Designing a minibinder for an AMIN-like domain

How can a small protein grip a patch of β-strands where backbone hydrogen-bonding groups, nonpolar side chains and charges lie side by side? Covering a polar group strips away its water, a cost the binder has to repay with a suitable partner. The target here is an AMIN-like domain-containing protein from a Verrucomicrobiota bacterium. All structures and changes in binding are computed, and none is confirmed by measurement.

Target sequence: MLVQKAEIACCEGYDRIVFAFEGFHHPTWKVRYVHAPIQQCASGNNIAVTGNAFLQISMDTAQAHTDAGQPTITERDRHLNCRNLKQLVLTCDFEAKVGFVLGLASKKPYRLIELQNPTRLVVDVKN

Starting 82-residue minibinder: QVYYSLKSPTPISSSERDGKMMKIYIIELKNDSNQWRITIEGTDRDGKTNNPYRITVSEGDDEDAEDFLLEALEEIIEELLQ

Predicted complex (target, then binder):
């Protein structure tokens, strides 16, 4: 699955990320809170992420570049000014795995919602 | 600890418009890796089944986590019944 874009909305009550995918299928995904240090999956290099809590979203089988090698997620490290969500980082686009980490001001409940037409994965974190 | 025991498949909401019945079902409810997963299926106004929606919330035995899940359910139900 091709991850085509990630759109951010700072909403009342929650902060939202919408991942859009090419085609009709969602990747297998997992979501969990993780502890720093946050590392790039291929190099192992530390990635500085703002926050007191870090939510990891992993996608398999997925890619964030076209088959020709063109990146689809061009802003790989986004600093944000939502009430809770402070940073969105692409931490992995390697061996058919895509990973993101959210830098959050505090650990809060989250929800993920699979939508269709177009194929999307919505990630909400309470603020 | 909070348990949802969902009895299959009674509609959780329905409406009628132009003589057509719209019904919404929960078709899957499970706890996996300490996360609740809910799959919702409904019919549109032409009686065709819409694609399922899947909602996951972090494990939590507090009211905030449950409310957050229920808010998403309500929004999806309203969208399906439009």
């Amino acid at each position: 699955m091709l991850v085509q874009k990630a759109e951010i909305a700072c909403c009342e009550g929650y902060d939202r990320i919408v991942f859009a995918f090419e085609g009709f299928h969602h990747p297998t995904w997992k979501v969990r809170y993780v502890h720093a240090p946050i590392q790039q999956c291929a190099s192992g290099n530390n990635i500085a992420v703002t926050g007191n809590a870090f939510l990891q979203i992993s996608m398999d089988t997925a890619q964030a570049h076209t088959d020709a090698g063109q990146p689809t997620i061009t802003e790989r490290d986004r600093h944000l000014n939502c009430r809770n969500l402070k940073q969105l980082v692409l931490t992995c686009d390697f061996e058919a795995k895509v990973g993101f980490v959210l830098g959050l001001a505090s650990k809060k409940p989250y929800r993920l919602i699979e939508l269709q037409n177009p194929t999307r994965l919505v990630v909400d974190v309470k603020n | 600890q909070v348990y949802y025991s969902l009895k299959s498949p009674t509609p959780i909401s329905s409406s009628e418009r132009d003589g057509k019945m719209m019904k919404i079902y929960i078709i899957e409810l499970k706890n996996d890796s300490n996360q609740w997963r809910i799959t919702i299926e409904g019919t549109d106004r032409d009686g065709k089944t819409n694609n399922p929606y899947r909602i996951t919330v972090s494990e939590g035995d507090d009211e905030d986590a449950e409310d957050f899940l229920l808010e998403a359910l309500e929004e999806i139900i309203e969208e399906l019944l439009q």

The binder begins with its fourth strand paired along target Tyr110 to Glu114 and its helix lying against the neighboring surface. Each mutant is made from, and compared with, the best design so far, called the parent. Substitutions always refer to the binder.

1. Is the E59D mutant expected to keep, gain or lose binding? It is likely to keep it. Neither glutamate nor the shorter aspartate makes steady contact with the target from this loop, and the charge is unchanged. The starting design remains the parent.

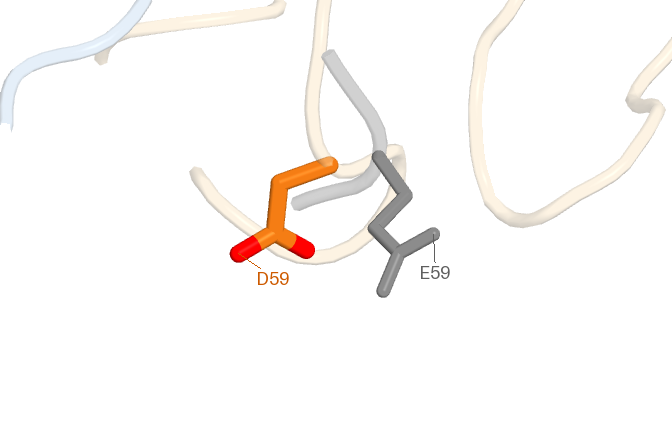
E59D, with the old side chain in gray and the new in orange; target residues, blue in these close-ups, are too distant to appear. Throughout, dashed lines are the polar contacts of just the one model drawn; some don't hold up in repeat predictions, and the text doesn't count them.

2. True or false: the N50R, Y53R, D64E mutant is predicted to bind less tightly than the parent. False; it is predicted to bind more tightly and becomes the parent. On the helix, Asp64 only grazes target Pro109 and Lys126, whereas Glu64, one methylene longer, forms a salt bridge with Lys126. On the strand, Tyr53 rests on target Leu115, while Arg53 lies against Glu114 and Gln116. Loop position 50 makes no lasting contact either way. The added reach at 64 plausibly helps, but the substitutions share the credit.

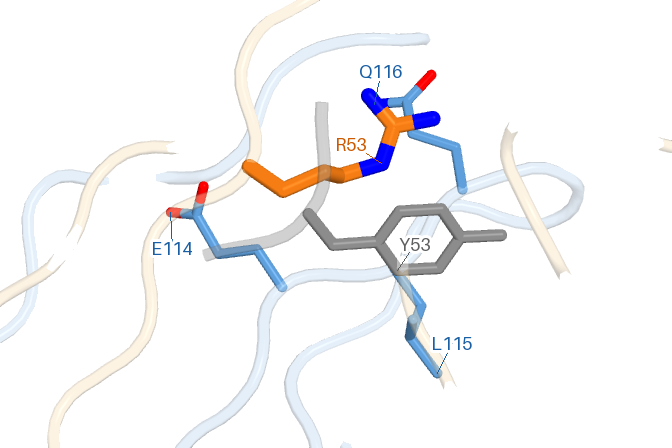
Y53R beside target Glu114, Leu115 and Gln116.

3. Would E64D, F68R, A72I and E79N together be expected to impair recognition? Yes, severely, and the parent stays. The mutant cannot be placed reliably, so only the old contacts offer clues. Phe68 nestles among target Tyr14, Tyr110, Arg111, Asp124 and Lys126, where arginine might be repelled by the positive residues. Ala72 sits against target Ile113, perhaps with little spare room. Glu64 and Glu79 form salt bridges with target Lys126 and Arg120, respectively, and both are put at risk.

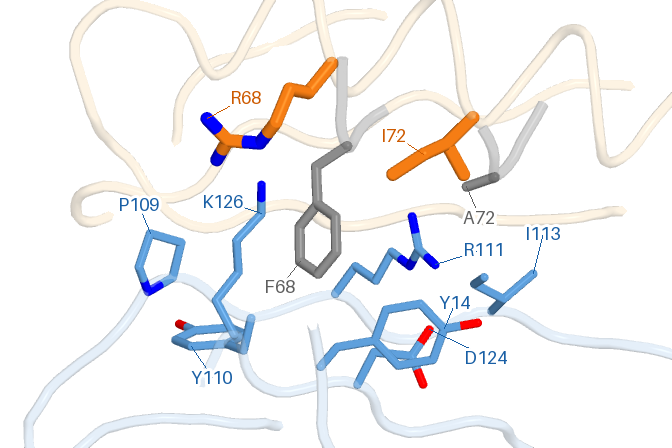
F68R and A72I, laid onto the parent's pose, near target Tyr14, Arg111, Ile113 and Lys126.

4. Does the modelled binder hold the target better with Q35T, N51V, R54L and E78K? No, worse, so the parent stays. Gln35, on the third strand, hydrogen-bonds to target Tyr110 and the Val31 backbone; the shorter threonine does neither. Arg54 bonds to the target's Pro27 backbone and pairs with Glu114 through both backbone and charge, whereas leucine merely rests on Ile113. Position 51 loses only a glancing contact, and 78 has no steady one. The lost polar bonds are the likeliest cause.

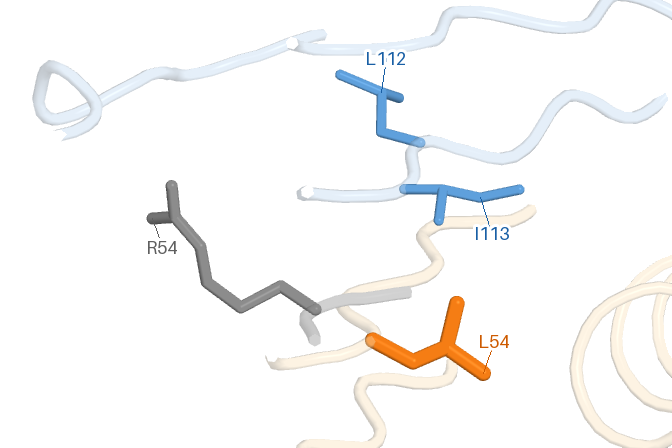
R54L near target Leu112 and Ile113, with the parent laid onto the mutant's pose.

5. Is the Q35R, R54P, E64K, F68L mutant expected to keep, gain or lose binding? It is likely to lose a great deal, and is set aside with no dependable pose. Proline lacks the backbone NH used in strand pairing, which threatens the bond from position 54 to target Glu114. Lys64 would face target Lys126 with a like charge. Leu68 removes the aromatic ring, and Arg35 may not reproduce glutamine's hydrogen bonds. Any of these could contribute.

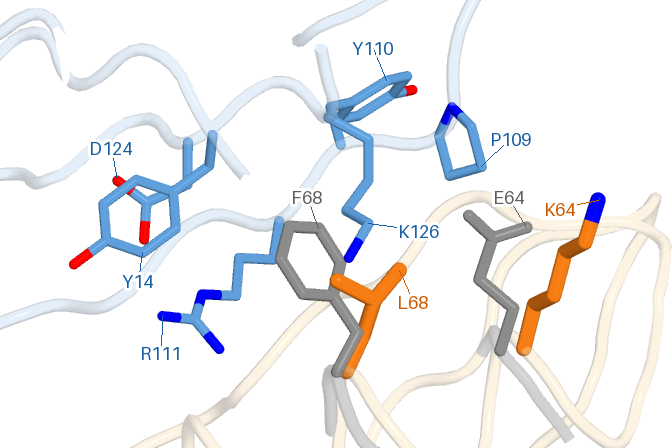
F68L and E64K near target Tyr14, Arg111, Asp124 and Lys126.

6. True or false: the I76N mutant is predicted to bind less tightly than the parent. False; predicted binding is roughly equal, and the parent stays. Ile76 on the helix packs against target Ile113, while asparagine only brushes Ile113 and Leu115. The binder's Ile55 now meets Ile113 and its Val57 meets Arg111, though some strand hydrogen bonds drop away. These adjustments may balance out, leaving a hydrophobe at 76 dispensable.

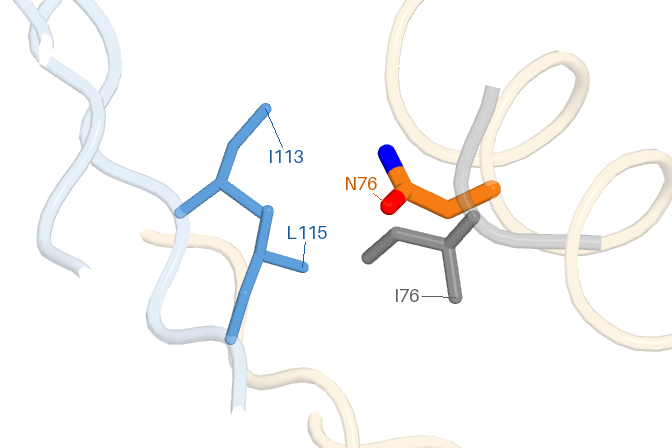
I76N near target Ile113 and Leu115, with the parent laid onto the mutant's pose.

7. Would Q35M, S58T and I76Y be expected to impair recognition? Yes, they would, and the parent stays. Methionine lacks the amide of Gln35 and just skims target Val31. Ser58 hydrogen-bonds to the target's Tyr110 backbone through both its main chain and its hydroxyl; the branched threonine retains only packing. Tyr76 loses touch with target Ile113, and the salt bridge from binder Glu71 to target Arg111 disappears. Since asparagine is tolerated at 76, the polar losses look more suspect, though tyrosine's bulk could also matter.

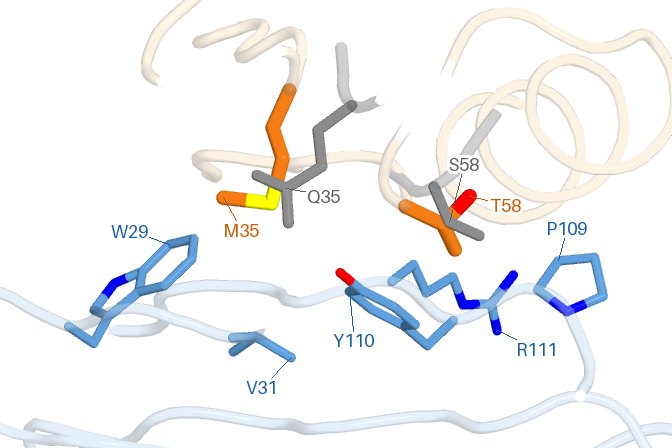
S58T and Q35M near target Trp29, Val31 and Tyr110.

8. Does the modelled binder hold the target better with Q35M, E64R and E79V? No, far worse, and the mutant is dropped. Met35 again forfeits glutamine's hydrogen bonds. Arg64 cannot pair with positive target Lys126 and only grazes Pro109. Val79, on the helix, gives up glutamate's contacts with target Leu115, Gln116 and Arg120. The binder also shifts, perhaps because widely separated attachments fail together.

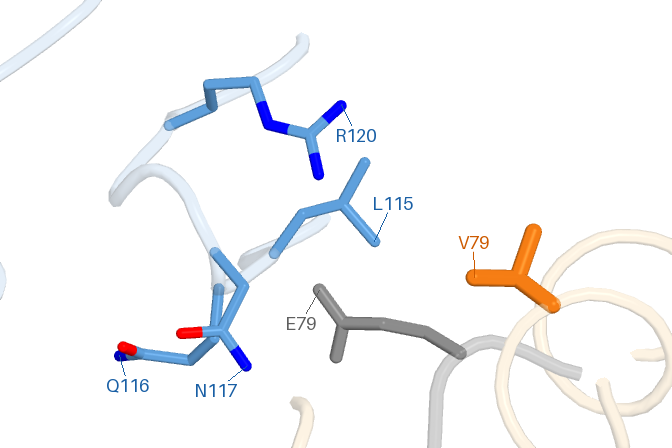
E79V near target Leu115, Gln116, Asn117 and Arg120.

9. Is the E64G, F68M, E79Y mutant expected to keep, gain or lose binding? It is likely to lose heavily, so the parent stays. Glycine removes the salt bridge to target Lys126 and may loosen the helix. Met68 keeps most of phenylalanine's neighbors but misses target Tyr14. Tyr79 still hydrogen-bonds to target Arg120 and the Gln116 backbone, without glutamate's charge. Binder Glu75 also comes close to the like-charged target Asp124. Poorer charge matching may explain much of the loss.

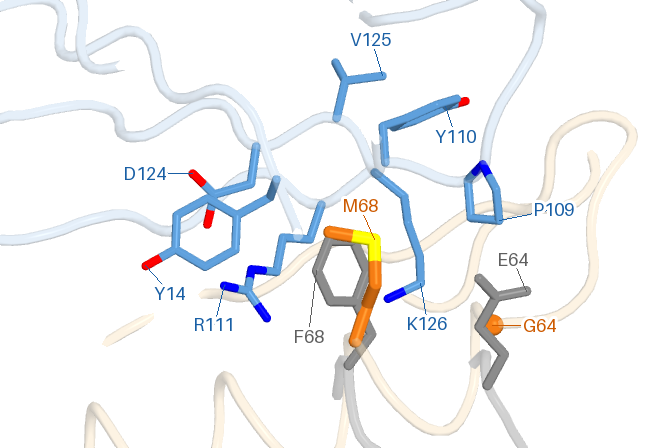
F68M and E64G near target Tyr14, Pro109, Arg111 and Lys126.

10. True or false: the E71W mutant is predicted to bind less tightly than the parent. True, its predicted binding is weaker, and the parent stays. Tryptophan trades the helix's salt bridge to target Arg111 for packing on Arg111 and Tyr14. Nearby, binder Phe68 loses its backbone hydrogen bond to Arg111 and its contact with target Asp124. The new ring apparently cannot repay the lost charge pair and the disturbance to its neighbor.

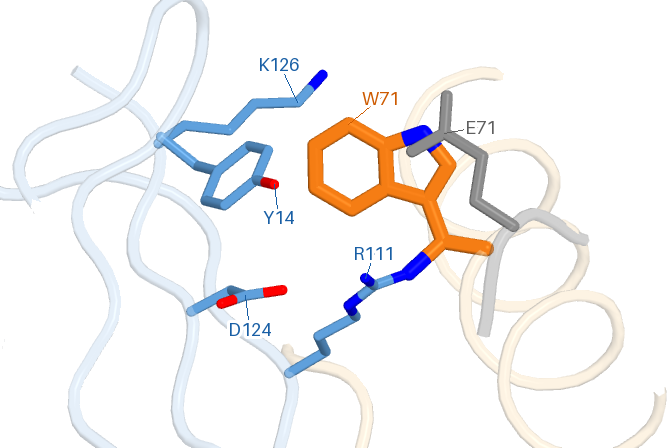
E71W near target Tyr14, Arg111, Asp124 and Lys126.

11. Would F68W be expected to impair recognition? No; predicted recognition improves, and this mutant becomes the parent. Tryptophan keeps the backbone bond to target Arg111 and the packing on Tyr110, Arg111, Asp124 and Lys126. It leaves target Tyr14 but reaches Pro109 and Val125, while binder Glu79 gains a hydrogen bond to target Asn117. The broader ring probably covers this patch well, including the nonpolar stems of its charged residues.

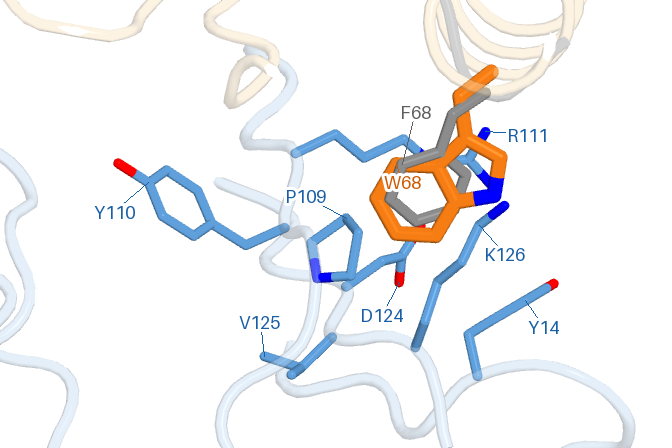
F68W among target Tyr14, Pro109, Tyr110, Arg111, Asp124, Val125 and Lys126.

12. Does the modelled binder hold the target better with N51Y, R54H, I55L and S58M? No, worse, and the Trp68 parent stays. Tyr51 gains packing on target Phe24 and His25, and Met58 on Tyr33, while Leu55 touches the target only lightly, as isoleucine does. Strand pairing survives. However, His54 loses the salt bridge to target Glu114 and the bond to Pro27, and Met58 has no hydroxyl for the Tyr110 backbone. Extra packing seems a poor exchange for these polar bonds.

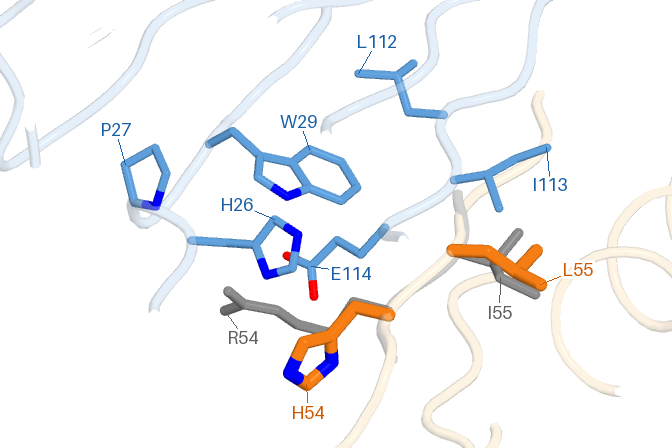
R54H and I55L near target Pro27, Trp29, Ile113 and Glu114.

13. Is the Q35M, R54I, I55P, E71Q mutant expected to keep, gain or lose binding? It is likely to lose much of it; no reliable pose emerges, and the parent stays. Proline could distort the pairing strand, even though Ile55 itself scarcely meets the target. Ile54 and Gln71 remove the charges that pair with target Glu114 and Arg111, and Met35 removes the hydrogen-bonding amide. Their separate effects cannot be told apart.

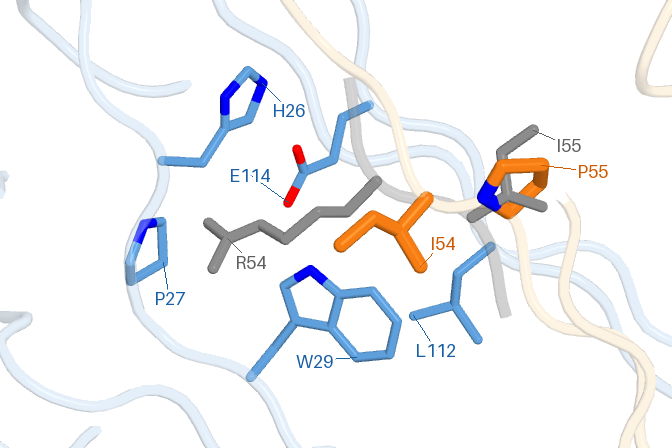
R54I and I55P near target Pro27, Trp29, Leu112 and Glu114.

14. True or false: the S14T, E59D, W68F, A72G mutant is predicted to bind less tightly than the parent. False; it is predicted to bind more tightly and becomes the parent. Binder positions 14 and 59 have no steady target contact before or after. Phe68 regains target Tyr14 and gives up Pro109 and Val125. Gly72 only brushes target Arg111 and Ile113, where alanine packs on Ile113, and binder Ile55 now settles against Ile113. Removing the methyl might ease the fit, but the contacts do not clearly explain the gain. Because F68W alone is favorable, its reversal cannot simply take the credit.

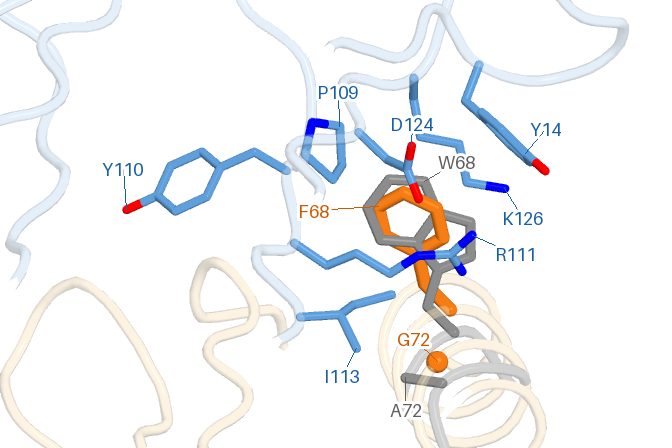
W68F and A72G near target Tyr14, Pro109, Arg111 and Ile113.

15. Would P11L, I12L and S58A be expected to impair recognition? Yes, greatly, so the parent stays. Ala58 still packs on target Tyr110 but loses serine's hydrogen bonds, including the main-chain pairing. Binder Glu79 also lets go of target Asn117. Positions 11 and 12 make no steady target contact but could affect the binder's fold, so S58A is only the leading suspect.

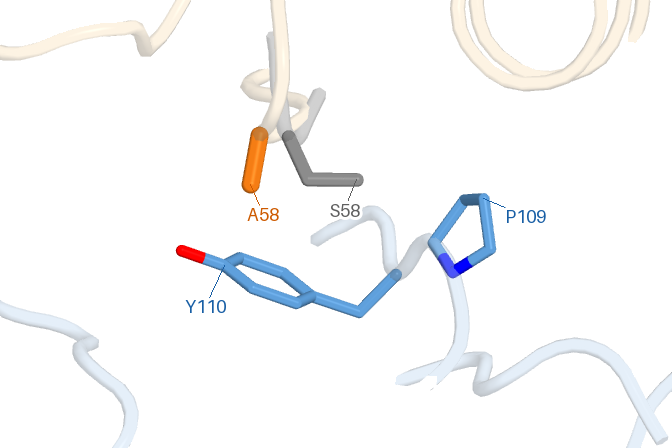
S58A beside target Pro109 and Tyr110.

16. Does the modelled binder hold the target better with R54I? No, worse, and the parent stays. Isoleucine keeps the strand pairing and packing with target Glu114 but loses arginine's salt bridge to it, along with the Pro27 hydrogen bond and Trp29 packing. Farther away, binder Glu64 loses its salt bridge to target Lys126. This lone substitution suggests that arginine's reach and charge matter, consistent with the leucine and histidine mutants.

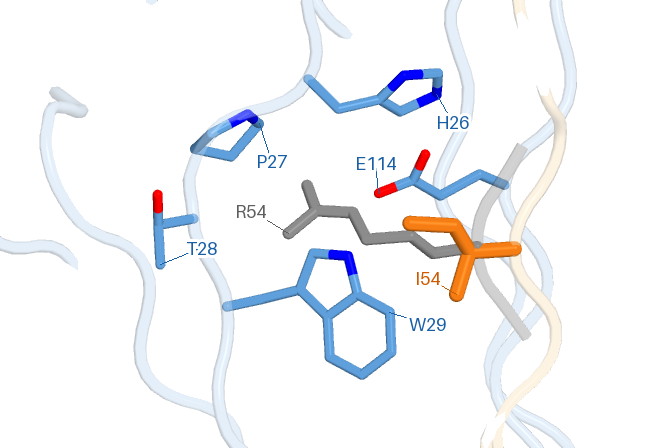
R54I near target Pro27, Trp29 and Glu114.

The best design is mutant 14, predicted to bind far better than the start, with a confidently modelled interface. It carries S14T, N50R, Y53R, E59D, D64E and A72G.

Final sequence: QVYYSLKSPTPISTSERDGKMMKIYIIELKNDSNQWRITIEGTDRDGKTRNPRRITVSDGDDEEAEDFLLEGLEEIIEELLQ

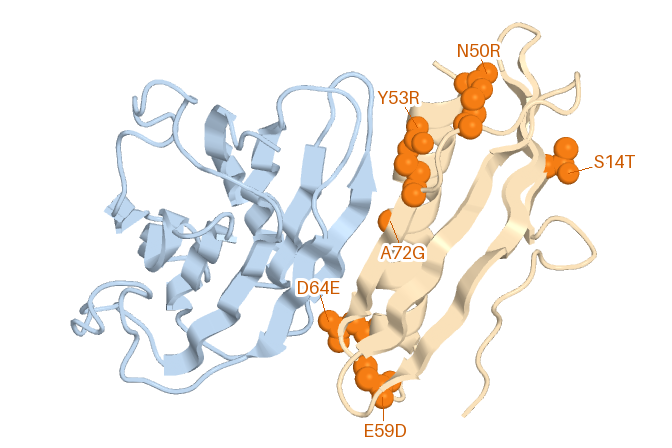
The final complex, with the target pale blue, the binder pale orange and side chains that differ from the start as orange spheres.

What does this target want from a binder? The predictions favor an unbroken strand paired through binder positions 54, 56 and 58 with target Glu114, Leu112 and Tyr110. Position 54 wants a long, positive arginine. Mutants with several substitutions also point, less firmly, to a small hydroxyl at 58 and a glutamine amide at 35.

On the helix, the predictions favor an aromatic ring at 68, either phenylalanine or tryptophan, and glutamate at 71 facing target Arg111. Glutamates at 64, facing target Lys126, and at 79, beside the Gln116 loop, also look useful, though neither is changed alone. Position 72 is small in every favored design, while 59 and 76 tolerate some change. The predictions argue against proline in the pairing strand, a positive charge facing Lys126, and trading well-placed polar bonds for nonpolar bulk.